Researcher: A phenylalanine on the target sits amid side chains from all three helices of a 71-residue minibinder. The target is a BTB domain-containing protein from Rhizophagus irregularis, possibly a single domain of it.

Target sequence: MYTGRVKDVLTDLEEWIDLLYGSSRFIIPFLIQKCEKSISKYVNNDNVEEITKIATDCGAEQLLRYCQKLESKNRDALYLLDI

Starting binder: SSSSSSALEARIIKAFRKVFKALKDEIAEEYGGSLSPDEIRALLKSSLKSSKESEKMKKKVEDAIDDAIDS

This is the structural model for those sequences.
């Protein structure tokens, strides 16, 4: 009852993305920040390009920086596999 | 082409309803119950007044806030 698990507010990535679009349109800074934190936990090599576009559309600068960092690591990994 | 935004708007309102309900509990816990339901309502609604969104959309978001606070 008192565990206070804020992480369980929305249950999937698509709900967080919908909230990010809404929070940016209504300019609700604390929700934008909450969305950025939660979305970043879902970011991986398979979805990072898609999430980069969403972050750009919404002006989510923290999430965008995180995605760009991961994309840079992907380029480095591909270089290391060049045999 | 003219109807694509209404499905997104419905999903956004649904997400707001879930989050405002959860945030009510989180805000109350964080401030040790020092914010009244009316103060929480005012805090959430103040952002809407500066938004450029339509009055219809603002009304839908206000209803989601009121439902979450009053539930």
């Amino acid at each position: 009852m008192y565990t206070g698990r804020v992480k369980d507010v929305l249950t999937d990535l698509e709900e967080w993305i919908d909230l990010l679009y809404g929070s940016s349109r209504f300019i609700i800074p604390f929700l934008i920040q909450k969305c950025e934190k939660s979305i970043s936990k879902y970011v991986n090599n398979d979805n990072v390009e898609e999430i980069t576009k969403i972050a750009t559309d919404c002006g989510a600068e923290q999430l965008l920086r995180y995605c760009q960092k991961l994309e840079s690591k992907n380029r480095d990994a591909l270089y290391l596999l060049d045999i | 082409s003219s109807s694509s935004s209404s499905a997104l708007e419905a999903r956004i309102i649904k997400a707001f309803r879930k989050v405002f309900k959860a945030l009510k509990d989180e805000i109350a816990e964080e401030y040790g119950g020092s914010l009244s339901p009316d103060e929480i309502r005012a805090l959430l609604k103040s952002s809407l007044k500066s938004s450029k969104e339509s009055e219809k959309m603002k009304k839908k978001v206000e209803d989601a806030i009121d439902d979450a606070i009053d539930s």

How do they meet?

Modeller: Every structure and binding effect here is a computed prediction, not a measurement. That phenylalanine, target F26, touches binder F16, L48, S51, E53, M57 and V61. The binder's first helix also covers target L19, F30 and L31, while its R11, K18 and E26 form salt bridges with target D18, E15 and K34, respectively.

Researcher: Each variant mutates the best binder so far, the parent. What does R11P+S47A do?

Modeller: It ranks far worse, with no reliable bound structure. Proline cannot replace R11's salt bridge to target D18 and may distort helix 1. Binder S47, in helix 2, only grazes target F26, I27 and I28, so proline is the likelier cause.

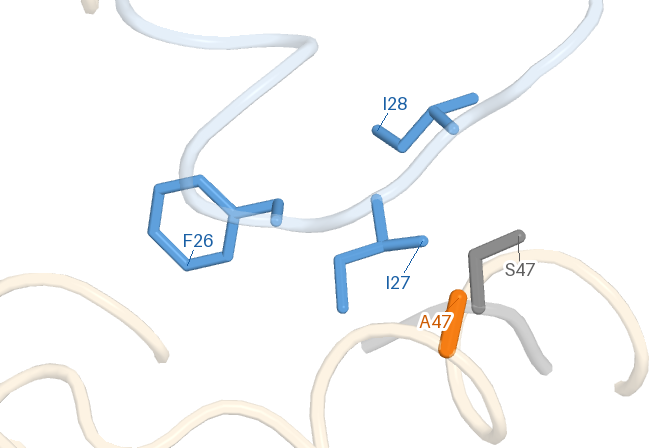
Binder S47A near target F26, I27 and I28, with the old side chain gray, the new one orange and target residues blue. The close-ups each come from a single predicted structure, whose polar contacts are dashed; only those that persist from model to model count as bonds in the text.

Researcher: And E53H+D67E?

Modeller: Predicted affinity rises, making this the parent. In the binder's loop, H53 keeps E53's contact with target F26 but loses target R25; position 67, in helix 3, has no lasting contact either way. Binder V19 and A22 gain target V6, though other contacts disappear, leaving no clear explanation.

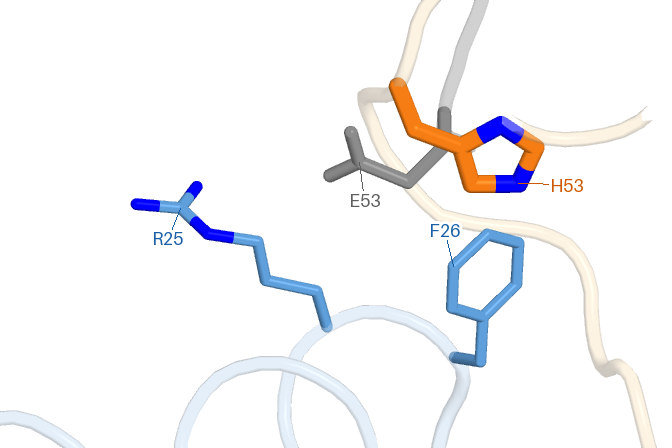
Binder E53H beside target R25 and F26.

Researcher: What about F16M+S50D?

Modeller: The calculation strongly disfavors it. Binder F16, in helix 1, lies against target L19, G22, F26 and I28. Methionine loses target I28 and probably fills the space less well than a ring. Binder position 50 merely brushes target I27 in both forms.

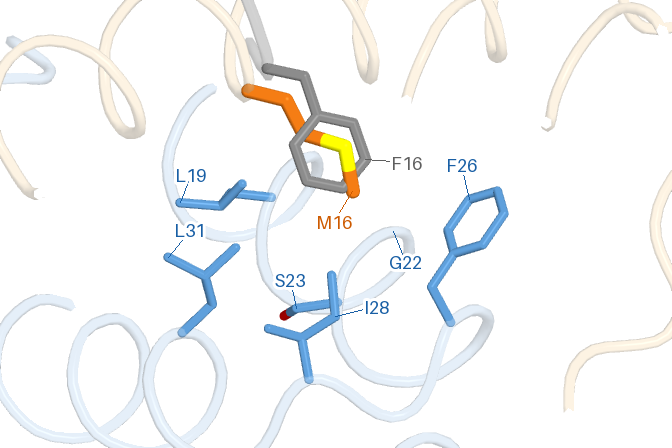
Binder F16M among target L19, G22, S23, F26, I28 and L31.

Researcher: How does E29P+M57G fare?

Modeller: Predicted binding is much weaker, and the binder's placement is uncertain. The mutations remove a carboxylate paired with target R5 and a methionine resting on target F26. Proline and glycine may also destabilize helices 1 and 3.

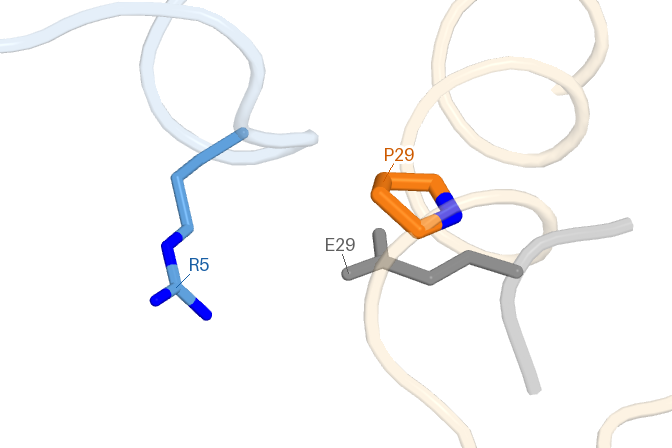
Binder E29P beside target R5.

Researcher: What happens with L48F+V61T?

Modeller: It ranks worse. In helix 2, F48 reaches target F26 and I28 just as leucine does, but the more polar T61, in helix 3, scarcely meets target F26. Binder F16 also loses target I28, suggesting disturbed packing in this cluster.

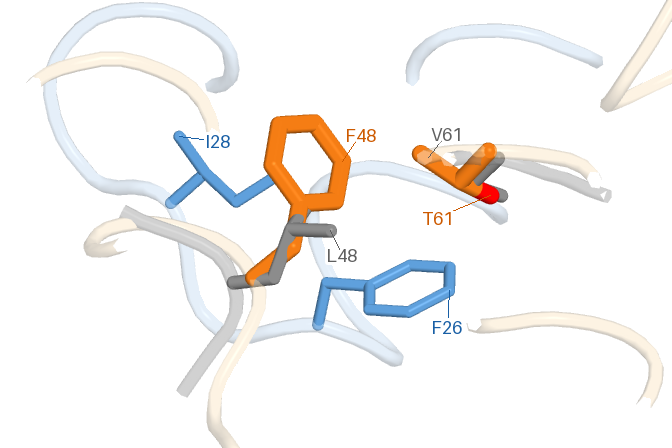
Binder L48F+V61T near target F26 and I28.

Researcher: And F16Q+A22H?

Modeller: Predicted affinity falls sharply, with no dependable complex. Glutamine puts a polar amide where binder F16 meets hydrophobic target side chains. Histidine may crowd target R5, V6 and V9, which binder A22 touches. Either could be responsible.

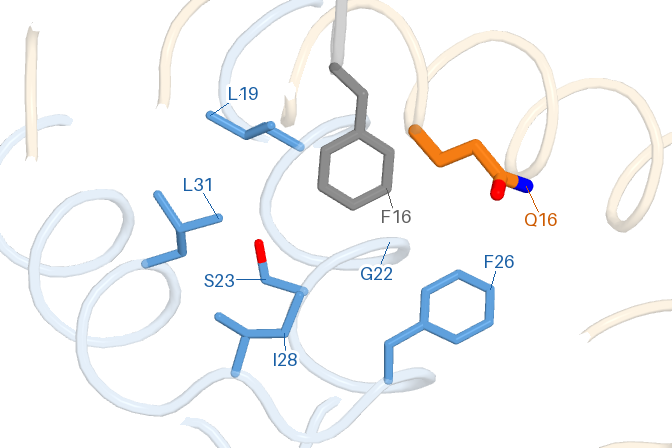
Binder F16Q among target L19, G22, S23, F26, I28 and L31.

Researcher: What of L23K+D25N+M57L?

Modeller: This variant is heavily disfavored by the calculation and cannot be placed reliably. Binder L23, in helix 1, contacts target V6 and F30, where burying a charge is probably costly. Binder D25 only skims target G4, but M57 touches target F26, so its replacement may matter too.

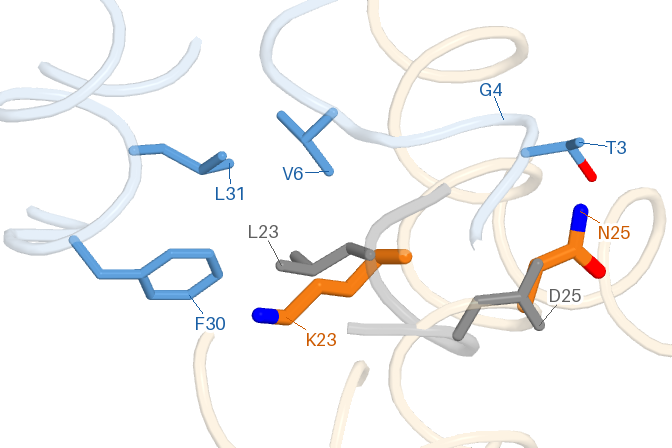
Binder L23K+D25N near target T3, G4, V6, F30 and L31.

Researcher: How about R11S+E26Y+V61F?

Modeller: It ranks far worse, without a trustworthy bound arrangement. Serine and tyrosine lack the charges that pair with target D18 and K34, and phenylalanine may be too bulky for valine's place against target F26.

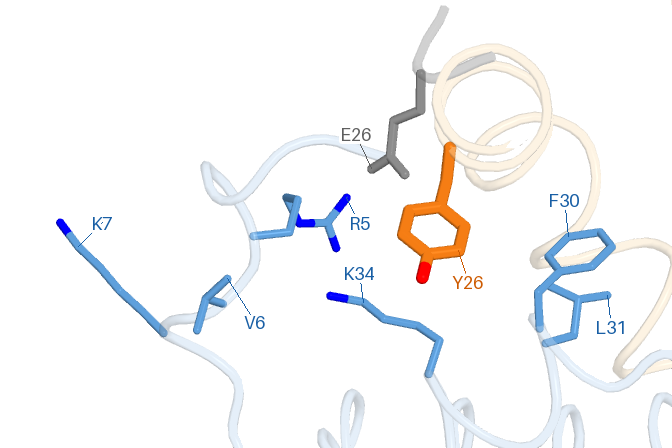
Binder E26Y near target R5, V6, K7, F30, L31 and K34.

Researcher: What does L8Y+S47I do?

Modeller: Predicted binding is weaker. Binder position 8 stays marginal, while I47 turns glancing contacts into packing on target I28 and F30. However, binder I12 loses target Y21 and G22, and binder V19 loses target V6. The new packing may come at the expense of helix 1's fit.

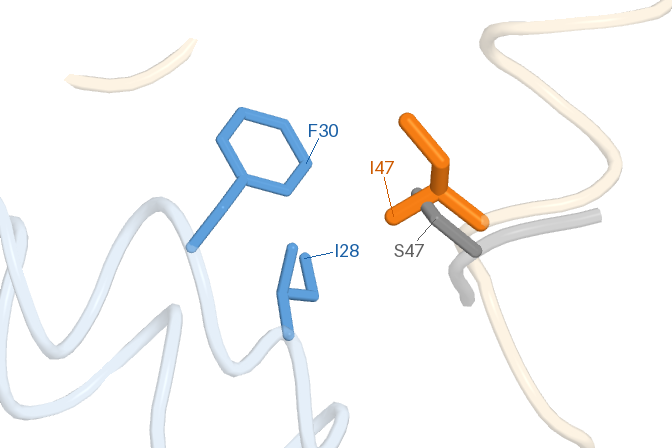
Binder S47I beside target I28 and F30.

Researcher: And L23N+S47I?

Modeller: Predicted affinity falls steeply, and no convincing complex emerges. Asparagine offers target V6 and F30 a shorter, polar side chain in place of leucine. The previous variant keeps a defined interface with S47I, so suspicion falls on L23N.

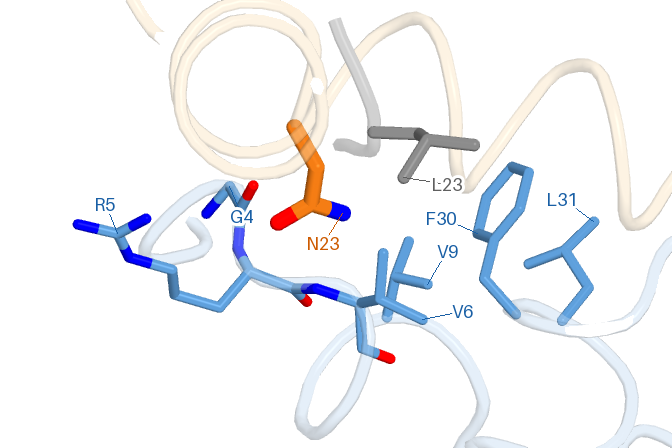
Binder L23N, overlaid on the parent's pose, near target G4, R5, V6, V9, F30 and L31.

Researcher: What follows from L48F+K49Y+V61G?

Modeller: It ranks far worse. Binder F48 retains target F26 and I28, but Y49 loses lysine's packing on target I27 and the backbone hydrogen bond to target F26. Binder G61 and K58 also lose target F26, so poorer coverage of that ring is a plausible cause.

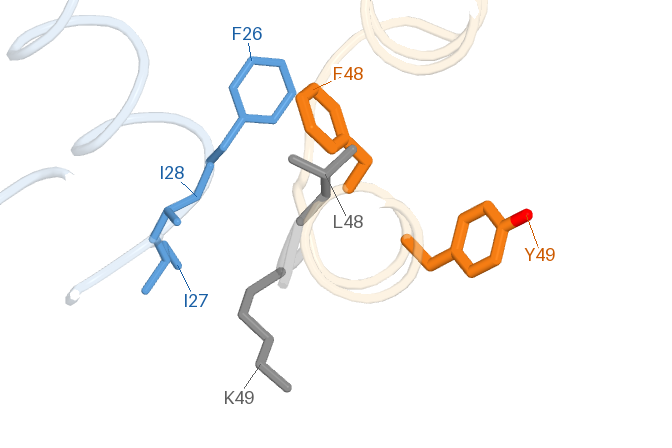
Binder L48F+K49Y near target F26, I27 and I28.

Researcher: How does A15F+D25S+K58T compare?

Modeller: The calculation strongly disfavors it, leaving the binding geometry unresolved. Binder A15 sits against target L19, where a ring may not fit. Binder K58's packing on target F26 is also at stake, whereas D25 hardly touches the target.

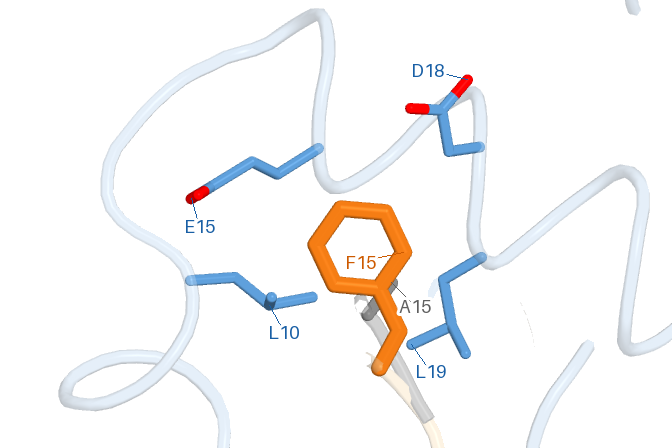
Binder A15F near target L10, E15, D18 and L19.

Researcher: And F16M+S51D?

Modeller: Predicted binding is far weaker. Binder M16 keeps only target G22, and neighboring A15 loses target L19. Binder loop position 51 has no stable contact before or after. Both F16M variants suggest that the ring matters, although neither isolates it.

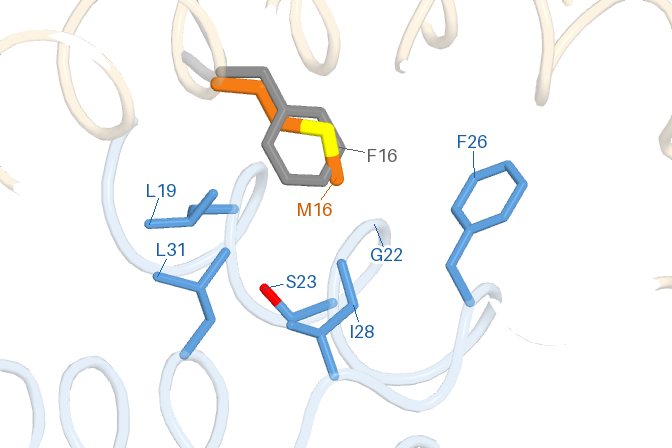
Binder F16M among target L19, G22, S23, F26, I28 and L31.

Researcher: What about K24R+I27L+H53E?

Modeller: This ranks better and becomes the parent. In helix 1, L27 reaches target F30, which isoleucine does not, while position 24 stays unengaged. The restored E53 keeps target F26 and forms a salt bridge with target R25. Both gains could help, but swaps in either direction at binder position 53 accompany improvements, so its own effect is unclear.

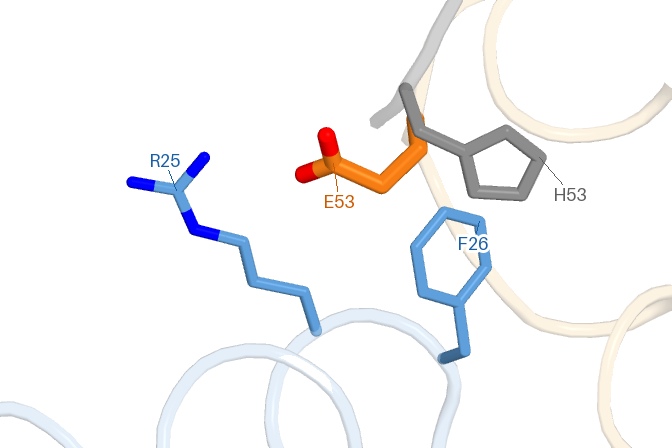
Binder H53E beside target R25 and F26.

Researcher: How does K18E+L23Q+L27F fare?

Modeller: Predicted affinity falls greatly, with no reliable placement. K18E turns a salt bridge with target E15 into likely repulsion. L23Q brings polarity to target V6, F30 and L31, and L27F adds bulk against target F30. Their effects cannot be separated.

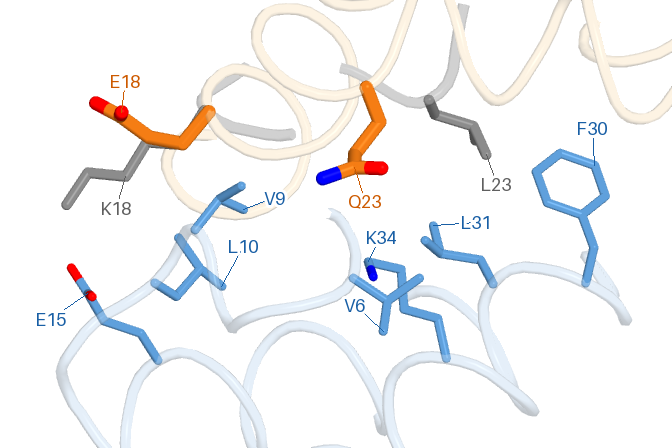
Binder K18E+L23Q near target V6, V9, L10, E15, F30, L31 and K34.

Researcher: And A15L+L23N?

Modeller: It ranks far worse, and the complex is again uncertain. Leucine may overfill alanine's space against target L19, while asparagine seems poorly suited to the hydrophobic patch of target V6, F30 and L31.

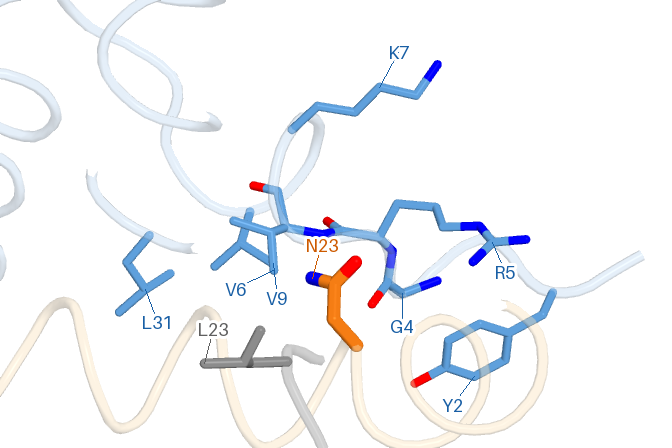
Binder L23N, overlaid on the parent's pose, near target Y2, G4, R5, V6, K7, V9 and L31.

Researcher: What does A22V+E26D do?

Modeller: The calculation favors it, and it becomes the parent. Binder V22 keeps target R5 and trades target V6 for V9. The shorter D26 preserves the salt bridge to target K34 and the hydrogen bond to target V6's backbone, and adds a salt bridge to target R5. Binder K21 also gains target Y2. Better charge pairing may contribute, though neither mutation is isolated.

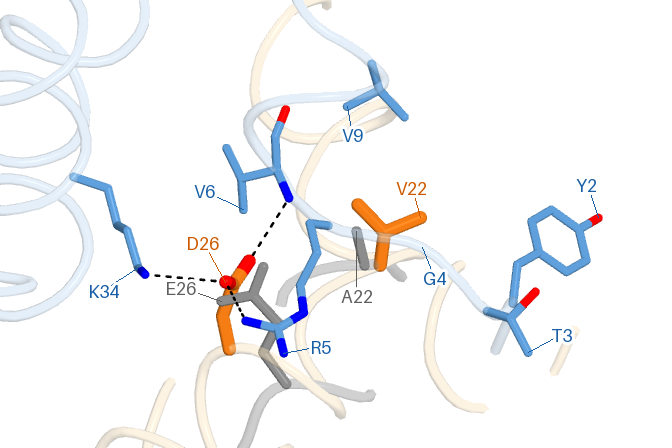
Binder A22V+E26D near target Y2, T3, G4, R5, V6, V9 and K34.

Researcher: Which design is best overall?

Modeller: That last variant, which ranks far better than the start and has a confidently predicted interface. It carries A22V+K24R+E26D+I27L+D67E, with position 53 back to glutamate.

Final binder: SSSSSSALEARIIKAFRKVFKVLRDDLAEEYGGSLSPDEIRALLKSSLKSSKESEKMKKKVEDAIDEAIDS

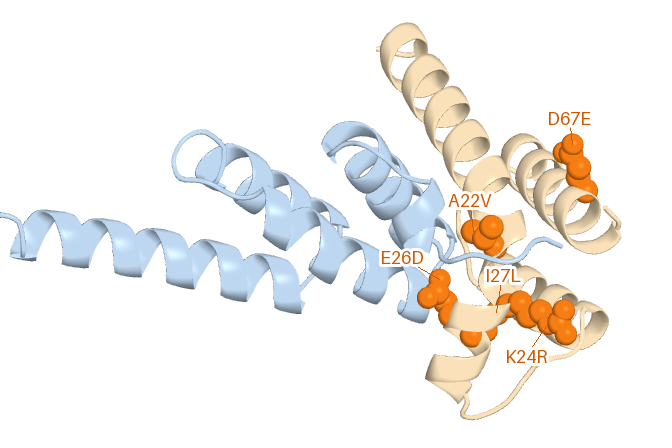
The whole final complex, with the target pale blue, the binder pale orange and side chains that differ from the start as orange spheres.

Researcher: So what does this target want from a binder?

Modeller: The predictions favor a hydrophobic center bordered by complementary charges, though every variant combines mutations, so individual preferences are inferences. Around target F26, they favor aromatic F16 on the binder, supported by nonpolar L48, M57 and V61. Along helix 1, they favor small A15 against target L19, with V19 beside it, and leucines at 23 and 27 against target F30.

At the edges, binder R11 and K18 supply positive charges for target D18 and E15. Acidic binder D26 and E29 meet target R5 and K34, and binder E53 pairs with target R25, although histidine also appears in a favored variant.

The predictions argue against losing the ring at binder position 16, polar residues at 23, bulk at 15, removing the edge charges on helix 1, and proline or glycine within the helices. Extra packing at one position, as with binder I47, need not raise predicted affinity when contacts elsewhere are lost.